Tuning a minibinder against a FAS1-like dehydratase domain

The surface this binder covers has three parts: the exposed edge of a β-strand, a largely hydrophobic patch of helix and loop, and a loop rich in arginine. It belongs to a FAS1-like dehydratase domain-containing protein from Actinomycetes. Every structure and binding effect described here comes from prediction rather than measurement.

The target sequence: MSAPSEAGAAWEFPIERGKIREFALAMQSEAPEYQHPDAVVPPTFLINANRWAPEGARVPHGFDRRRLLHGEQEYIFHGPPPRAGQTLYAAERLAERYEKPGRRGGTMKFAVIVTEFRDEAGTLVAEGRATYIETAKATKTAEPKTAEPKTAEPKTAEPKTDEPRTDGATGTEQKA

The starting binder, 64 residues long: MKEYDLTVPAYAIDKNGKEFIIPAKAKITVSKLSPNTKRVKIEFEHDEDDPPIIPPLQPIDIKL

Folding the sequences together gives this model.
């Protein structure tokens, strides 16, 4: 049985210049479009709408945090990206639930939650689509042990020669 | 359509609830679906044998 709407209540999401600037600093961007008084949102900025939702407005995925993965995120922009000074109205709905067998047995559960972003006129200006996964078991990865460094790899796009970090020396056996 | 491969820090939680940071790989695809519609898709690489990953809110500098 599916509820006719596993839809949450709409909530107000003001697009604030200061938050855009902080987001740009975090991504080390000097792009001027993020620095103007009416800056555009960066591509993933709309995730911040979650912090504006009043209690009860969001649609829960219902998964155990210890088994939770965020498998996929989409943002679809229908026209120009939103800008600082606009107010959007966000609303979530549960779009899909499905399951797959886990590779070690058990069940992986999936929930897809869509967020619709509308302007003050009610026009759909953007959508977010989040795919959450509850793994079949809590992690089996050993607790972090000393001595094995975590390695953050740079982009794997076609490397130029002479990059010191691109020797291909990383061991795939290490764990965090 | 443009694709990007990034490695980002992500939170993982062990079976005792303790958080730690691991690198997580993400594939990012930017597509123009129509003259006025663009999509950014972010696929996080994970393995169900690895700790659960709660991806951080990553600012991604990709022009729309």

At the outset, the binder's third strand pairs with the target's edge, making backbone hydrogen bonds to Gly71, Gln73, Tyr75 and Phe77. The loop that follows reaches the target's Arg103 and Arg104, and the binder's tail lies across the target's Phe23, Ala26, Met27 and Pro43. Each design below is built on the running best and compared with it, beginning with this starting binder.

1. Is the P59L variant predicted to bind more strongly than the starting binder? Yes, more strongly. Leucine takes over proline's place in the tail, against the target's helical Phe23, Ala26 and Met27. As the binder shifts, its Gln58 picks up the target's Ile47 and a hydrogen bond to Tyr75, while its Leu57 lets go of Ile47. Leucine may suit this greasy patch better, or losing the proline ring may let the tail settle. P59L joins the running best.

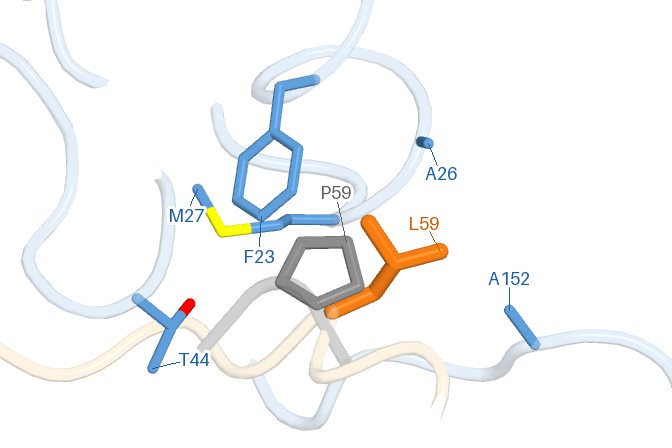
P59L beside the target's Phe23, Ala26 and Met27, with the old side chain in gray, the new one in orange and target residues in blue. Dashes in these pictures mark polar contacts in a single prediction; some don't hold up in repeat predictions, and the text doesn't count them.

2. Does D14E/F44L count as enhancing, reducing or neutral for predicted affinity? Reducing, by a large margin. Asp14, in the binder's first strand, only grazes the target, and glutamate finds no lasting partner. At the end of the paired strand, Leu44 keeps the backbone bond to the target's Gly71 but trades phenylalanine's contact with His70 for Leu69. The binder's Gln58 also loses the target's Tyr75. Removing the aromatic ring is a plausible cause, but the two mutations cannot be separated, and both are dropped.

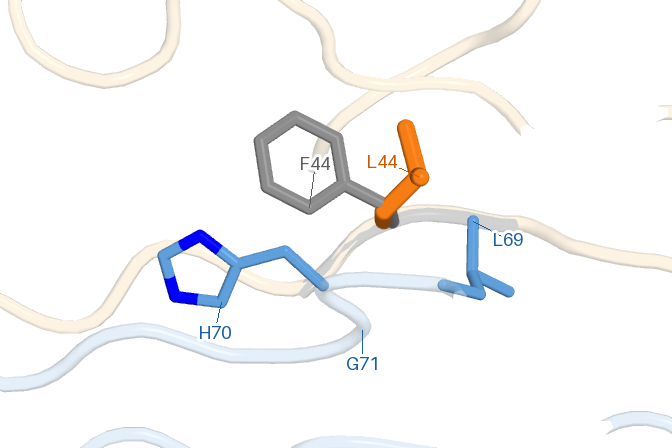
F44L near the target's Leu69, His70 and Gly71, with the old binder laid onto the new pose.

3. Does Q58L/K63F compromise predicted binding? No, it roughly matches the running best. In the tail, Leu58 still sits against the target's Thr44 and Ile47 and keeps its backbone bond to Thr44, but loses Tyr75. Phe63 gives up lysine's salt bridge with the target's Glu33 and rests on Pro43 instead. Swapping these polar interactions for hydrophobic ones brings no apparent net gain, and neither mutation is kept.

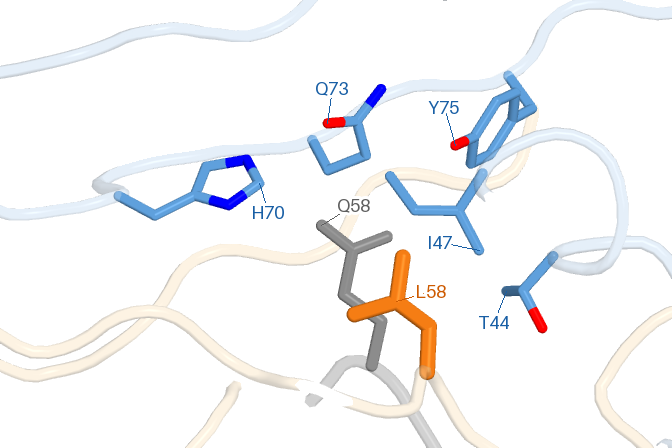
Q58L among the target's Thr44, Ile47 and Tyr75.

4. Would you agree that L6V/Q58R is expected to bind better than the running best? The prediction disagrees: it is about equal. Position 6, in the binder's first strand, has no stable target contact with either residue. Arg58 moves to the target's Phe23 and Ala26 and bonds to the backbone of Met27. The binder's Leu57 takes over the vacated site at Thr44 and Ile47, while its Leu59 loses Phe23 and Met27. The tail seems able to slide along this patch at little cost. The running best stands.

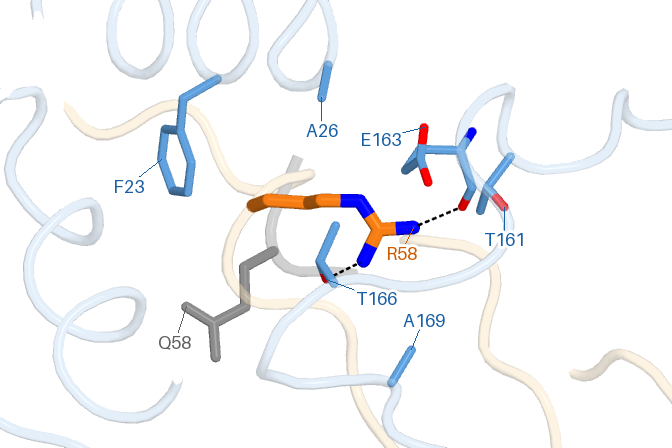
Q58R by the target's Phe23 and Ala26, with the old binder superimposed on the new pose.

5. Does E43F/D61T hurt or help modelled binding? It hurts badly. In the paired strand, Phe43 stays against the target's Glu72 and removes a close pairing of negative charges, which sounds attractive. In the tail, Thr61 touches the target's Met27 just as aspartate does. The binder shifts, however, and its Gln58 loses both the bond to the target's Thr44 and the contact with Ile47. These changes do not clearly account for so large a loss or assign it to either mutation. Both are discarded.

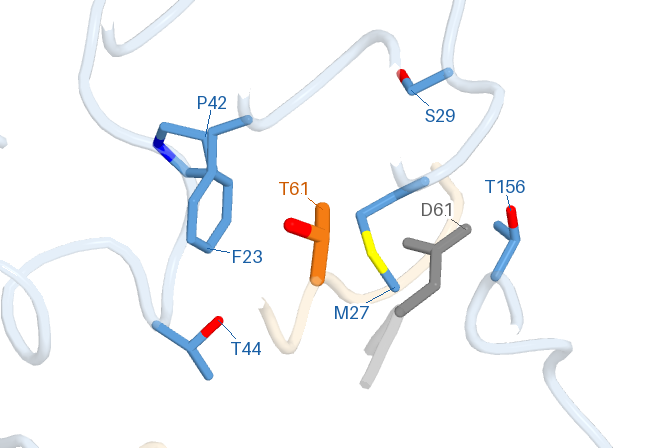
D61T near the target's Phe23, Met27 and Ser29.

6. What is the predicted effect of F44Y on binding? Neutral. Tyrosine keeps the backbone bond and the packing with the target's Gly71, though it no longer touches His70. A glycine has no side chain, which leaves room for a ring to lie over the strand, and here the extra hydroxyl appears to be tolerated without finding a partner. Phe44 stays.

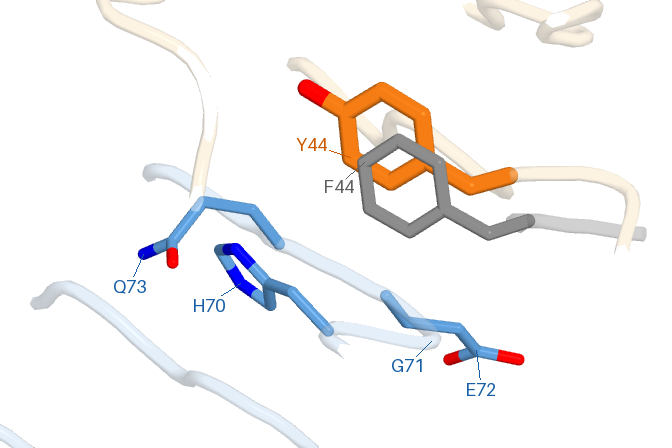
F44Y alongside the target's His70, Gly71, Glu72 and Gln73.

7. Is P56S a stronger binder than the running best in the prediction? Yes, stronger. Pro56 merely brushes the target's His70, and serine has no consistent contact at all. The change shows up next door, where the binder's Leu57 replaces its Gln58 in bonding to the target's Thr44 backbone and packing against Ile47, and also reaches Gln73. Removing a rigid proline may help the loop seat this leucine. Design 4 makes a similar switch with no gain, though, so the switch alone is not a full explanation. P56S is carried forward.

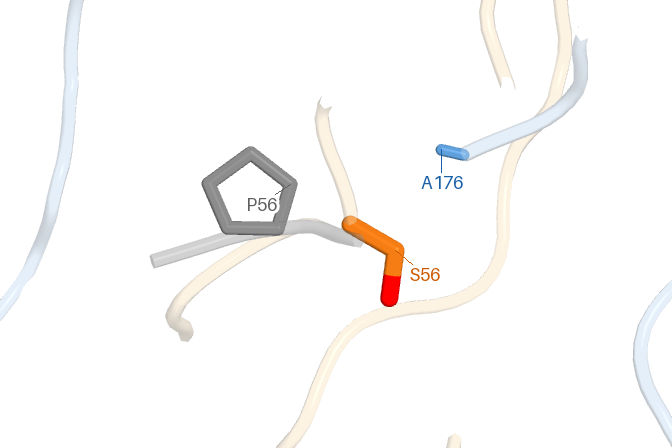
P56S with the target's Ala176, the old binder overlaid on the new pose.

8. How should D61H be classed for predicted affinity: enhancing, reducing or neutral? Reducing. Histidine lies against the target's Met27, as aspartate does, and adds no new interaction. A bulkier ring may fit less well at the end of this helix, but the contacts themselves do not reveal why the design falls behind. The running best keeps Asp61.

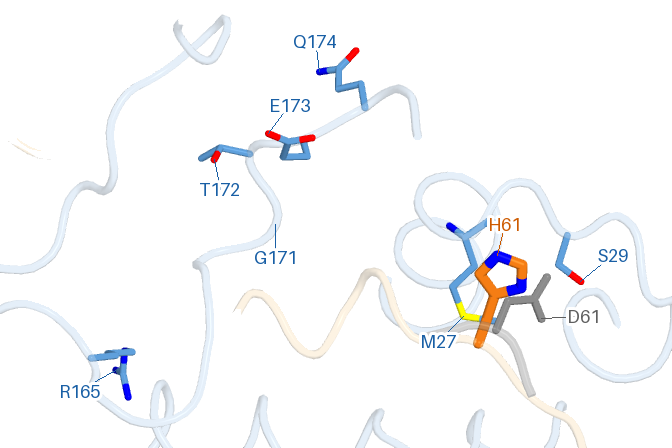
D61H near the target's Met27 and Ser29.

9. Is K63G expected to compromise binding? No, it comes out about level. Glycine removes the salt bridge from the binder's Lys63 to the target's Glu33, and the neighbouring Leu64 comes away from the target's Pro43 and Phe77. Together with design 3, this suggests that the salt bridge contributes little, as is common for charge pairs on a flexible end. With nothing gained, lysine remains.

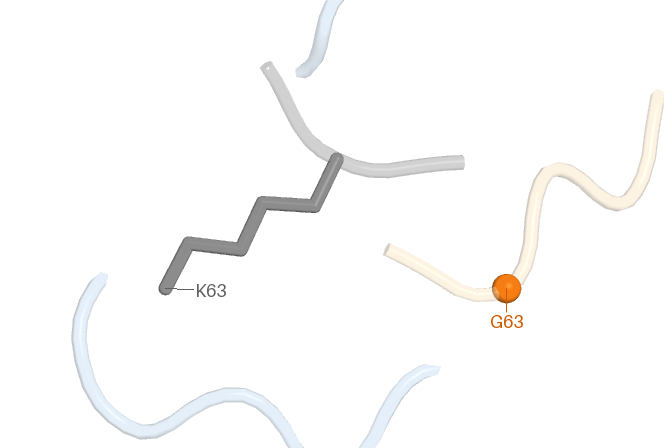
K63G with the old binder laid onto the new pose and no target residue close enough to draw.

10. Agree or disagree: is E48A a better binder in the model? Disagree; it is predicted to bind worse. Glu48, in the loop after the paired strand, lies against the target's Gly102 and Arg103 and hydrogen-bonds to the Arg103 backbone. Alanine is too short for this and only skims Arg104. The likely cost is the loss of both reach and negative charge beside a positive loop. Glu48 is retained.

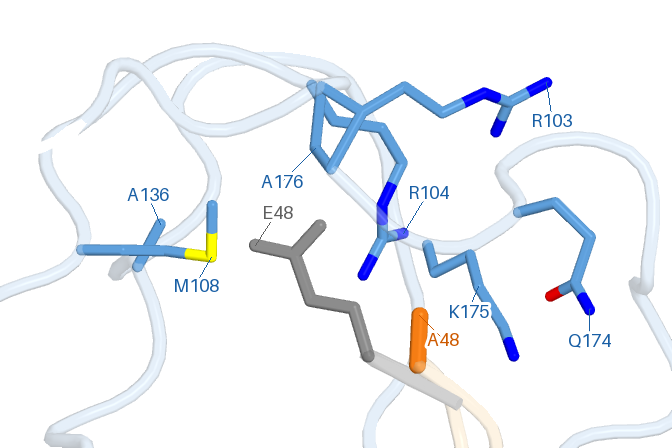
E48A facing the target's Arg103, Arg104 and Met108.

11. Does I53R help or hurt the computed binding? Neither. This binder loop residue bonds to the target's His70 backbone to backbone, and arginine preserves that link. It also adds a backbone bond to the target's Leu68 and packs against Leu69, while the binder's Glu48 reaches the target's Met108. The extra contacts yield no clear benefit, perhaps because the position works mostly through its main chain. Ile53 stays in place.

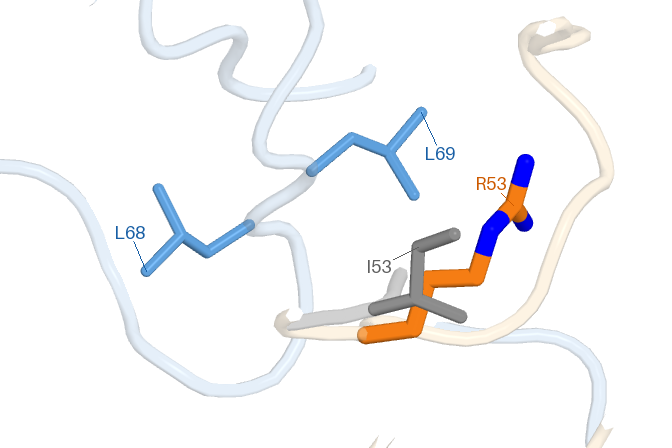
I53R next to the target's Leu68 and Leu69, with the old binder superimposed on the new pose.

12. What effect is D49W predicted to have on binding? A negative one. The binder's Asp49 forms salt bridges with the target's Arg103 and Arg104. Tryptophan can lean against Arg104, but it cannot supply a countercharge, and both bridges disappear. As with its neighbour at position 48, an acidic side chain seems to matter here, and bulk is a poor substitute. The mutation is set aside.

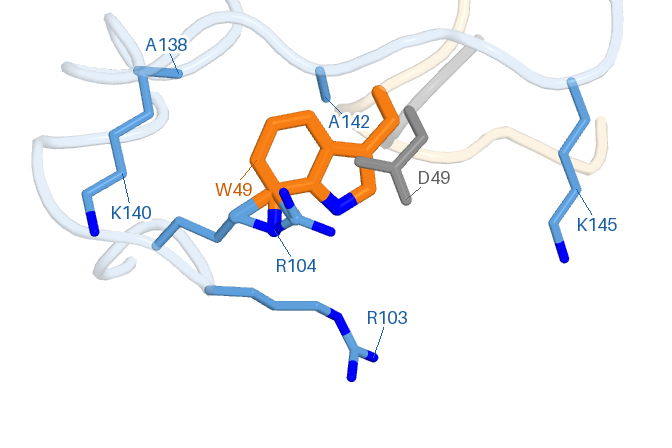
D49W beside the target's Arg103, Arg104 and Lys145.

13. Is T37V/D61N predicted to bind more tightly than the running best? Yes, more tightly. At the start of the paired strand, Thr37 makes only glancing contact, whereas the similarly shaped but nonpolar valine settles against the target's His78. In the tail, Asn61 keeps the packing on the target's Met27 and adds a hydrogen bond to its backbone. An amide can donate such a bond, which a charged aspartate side chain cannot. Either mutation or both may be responsible, and both enter the running best.

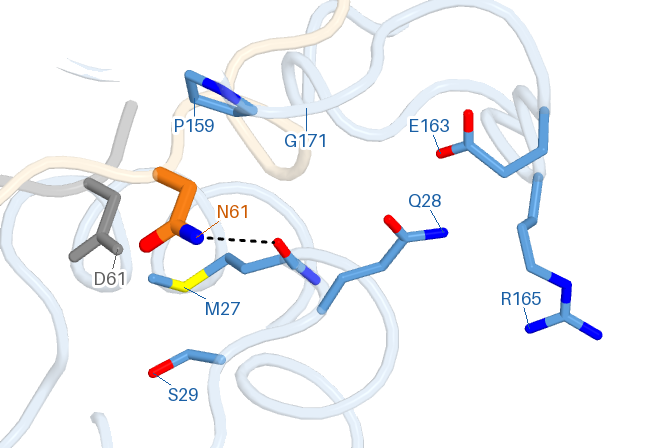
D61N near the target's Met27, Gln28 and Ser29.

14. On this updated binder, is F44Y expected to enhance affinity, reduce it or leave it alone? To reduce it. Tyrosine keeps the backbone bond to the target's Gly71, but its packing moves from Gly71 to His70. The binder's Pro52 leaves the target's Leu69 and Thr135 for Arg66, which the binder's Ile13 loses. The same mutation is neutral in design 6, so its cost seems to depend on how the rest of the binder sits. Phe44 is kept.

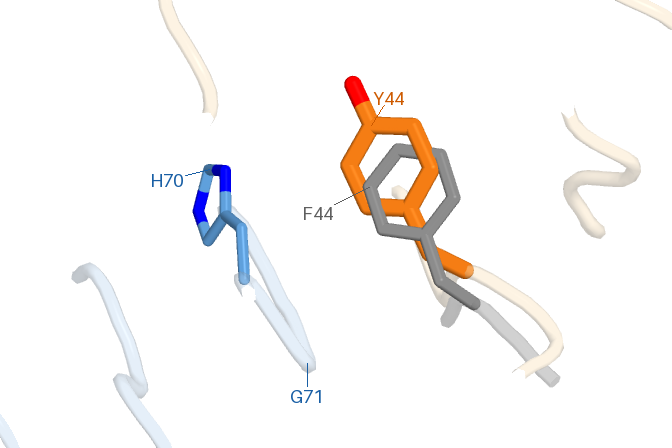
F44Y with the target's His70 and Gly71.

15. Does V40L/F44Y compromise modelled binding? Yes, it does. Leu40, in the paired strand, keeps the backbone bond to the target's Tyr75 and extends to Pro43. Tyr44 again moves its packing from the target's Gly71 to His70. The binder gains a salt bridge from Lys41 to the target's Glu72 but loses one from Asp47 to the target's Lys145. Since F44Y alone already weakens the prediction, the simplest reading is that leucine fails to rescue it. Neither is adopted.

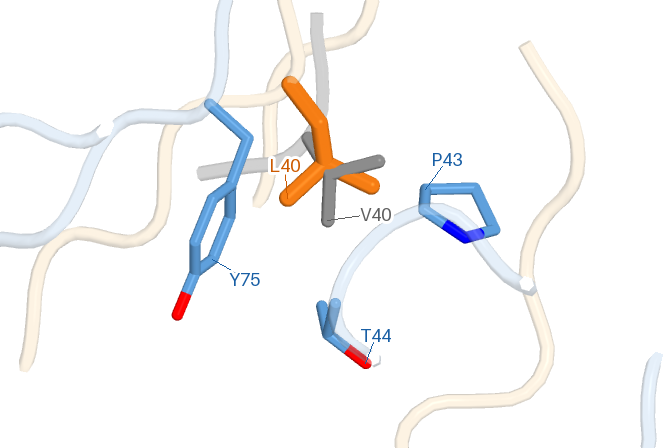
V40L near the target's Pro43, Thr44 and Tyr75.

16. Is it fair to claim that N36G should bind better than the running best? No, the prediction is about equal. This residue sits in the loop leading into the paired strand and bonds to the target's Gly79 through the backbone. Glycine makes the same bond, so the asparagine side chain appears to add little to the interface. The running best is unchanged.

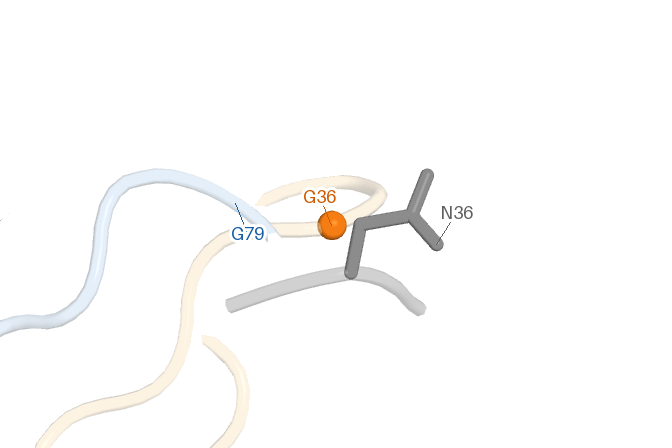
N36G opposite the target's Gly79.

17. Does V40L on its own hurt or help predicted binding? Neither. Leucine holds the backbone bond to the target's Tyr75 and adds packing against Pro43 and Tyr75. Elsewhere, packing is lost between the binder's Arg39, Phe44 and Asp49 and the target's Glu74, Gly71 and Lys145, respectively, which may offset the gain. This supports tyrosine as the cause of the decline in design 15. Val40 remains.

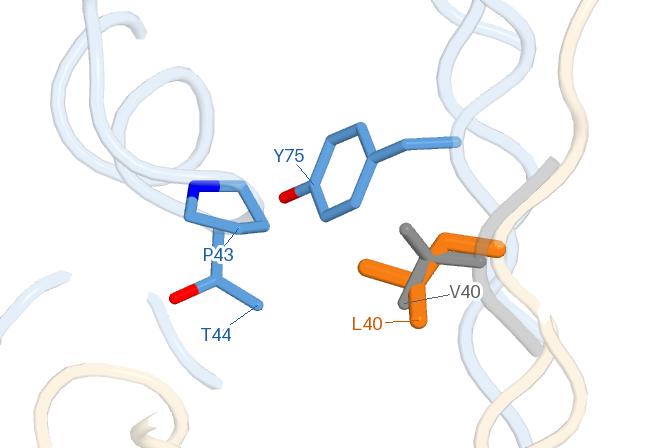
V40L against the target's Pro43, Thr44 and Tyr75.

The best design overall is design 13, which carries T37V/P56S/P59L/D61N. It is predicted to bind far better than the starting binder, with a confidently modelled interface.

Its sequence: MKEYDLTVPAYAIDKNGKEFIIPAKAKITVSKLSPNVKRVKIEFEHDEDDPPIIPSLQLINIKL

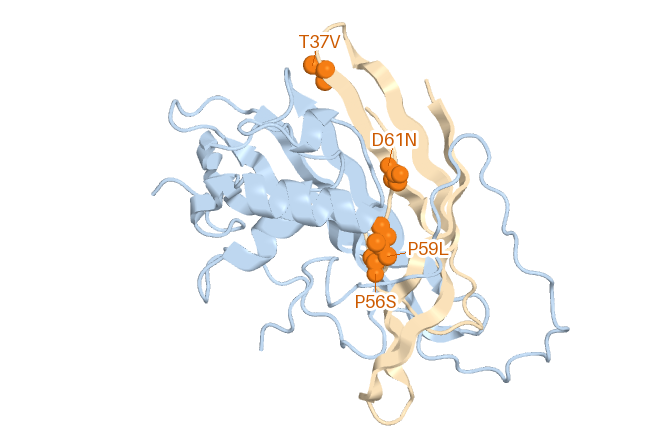
The whole final complex, with the target in pale blue, the binder in pale orange and the side chains that differ from the start as orange spheres.

So what does this target want? The predictions favor a binder that pairs with its exposed strand, through backbone bonds from binder positions 36, 38, 40, 42, 44 and 53. Side chains can vary at 36, 40 and 53, but larger ones at 40 and 53 bring no advantage. Phenylalanine is the safest choice at 44, over the target's Gly71: tyrosine is neutral at best, and leucine appears only in a much weaker design.

Facing the target's Arg103 and Arg104, the predictions favor acidic residues at binder positions 47 to 49. Avoid trimming Glu48 to alanine or replacing Asp49 with a large aromatic. The binder's salt bridge from Lys63, by contrast, looks dispensable.

Along the helical patch, they favor leucines at binder positions 57 and 59, against the target's Ile47 and Ala26, with serine and leucine replacing the prolines at 56 and 59. Asparagine at 61, bonded to the target's Met27 backbone, and valine at 37, against its His78, are favored as a pair. Avoid histidine at 61, and treat the E43F/D61T and D14E/F44L combinations as the costliest changes to predicted binding.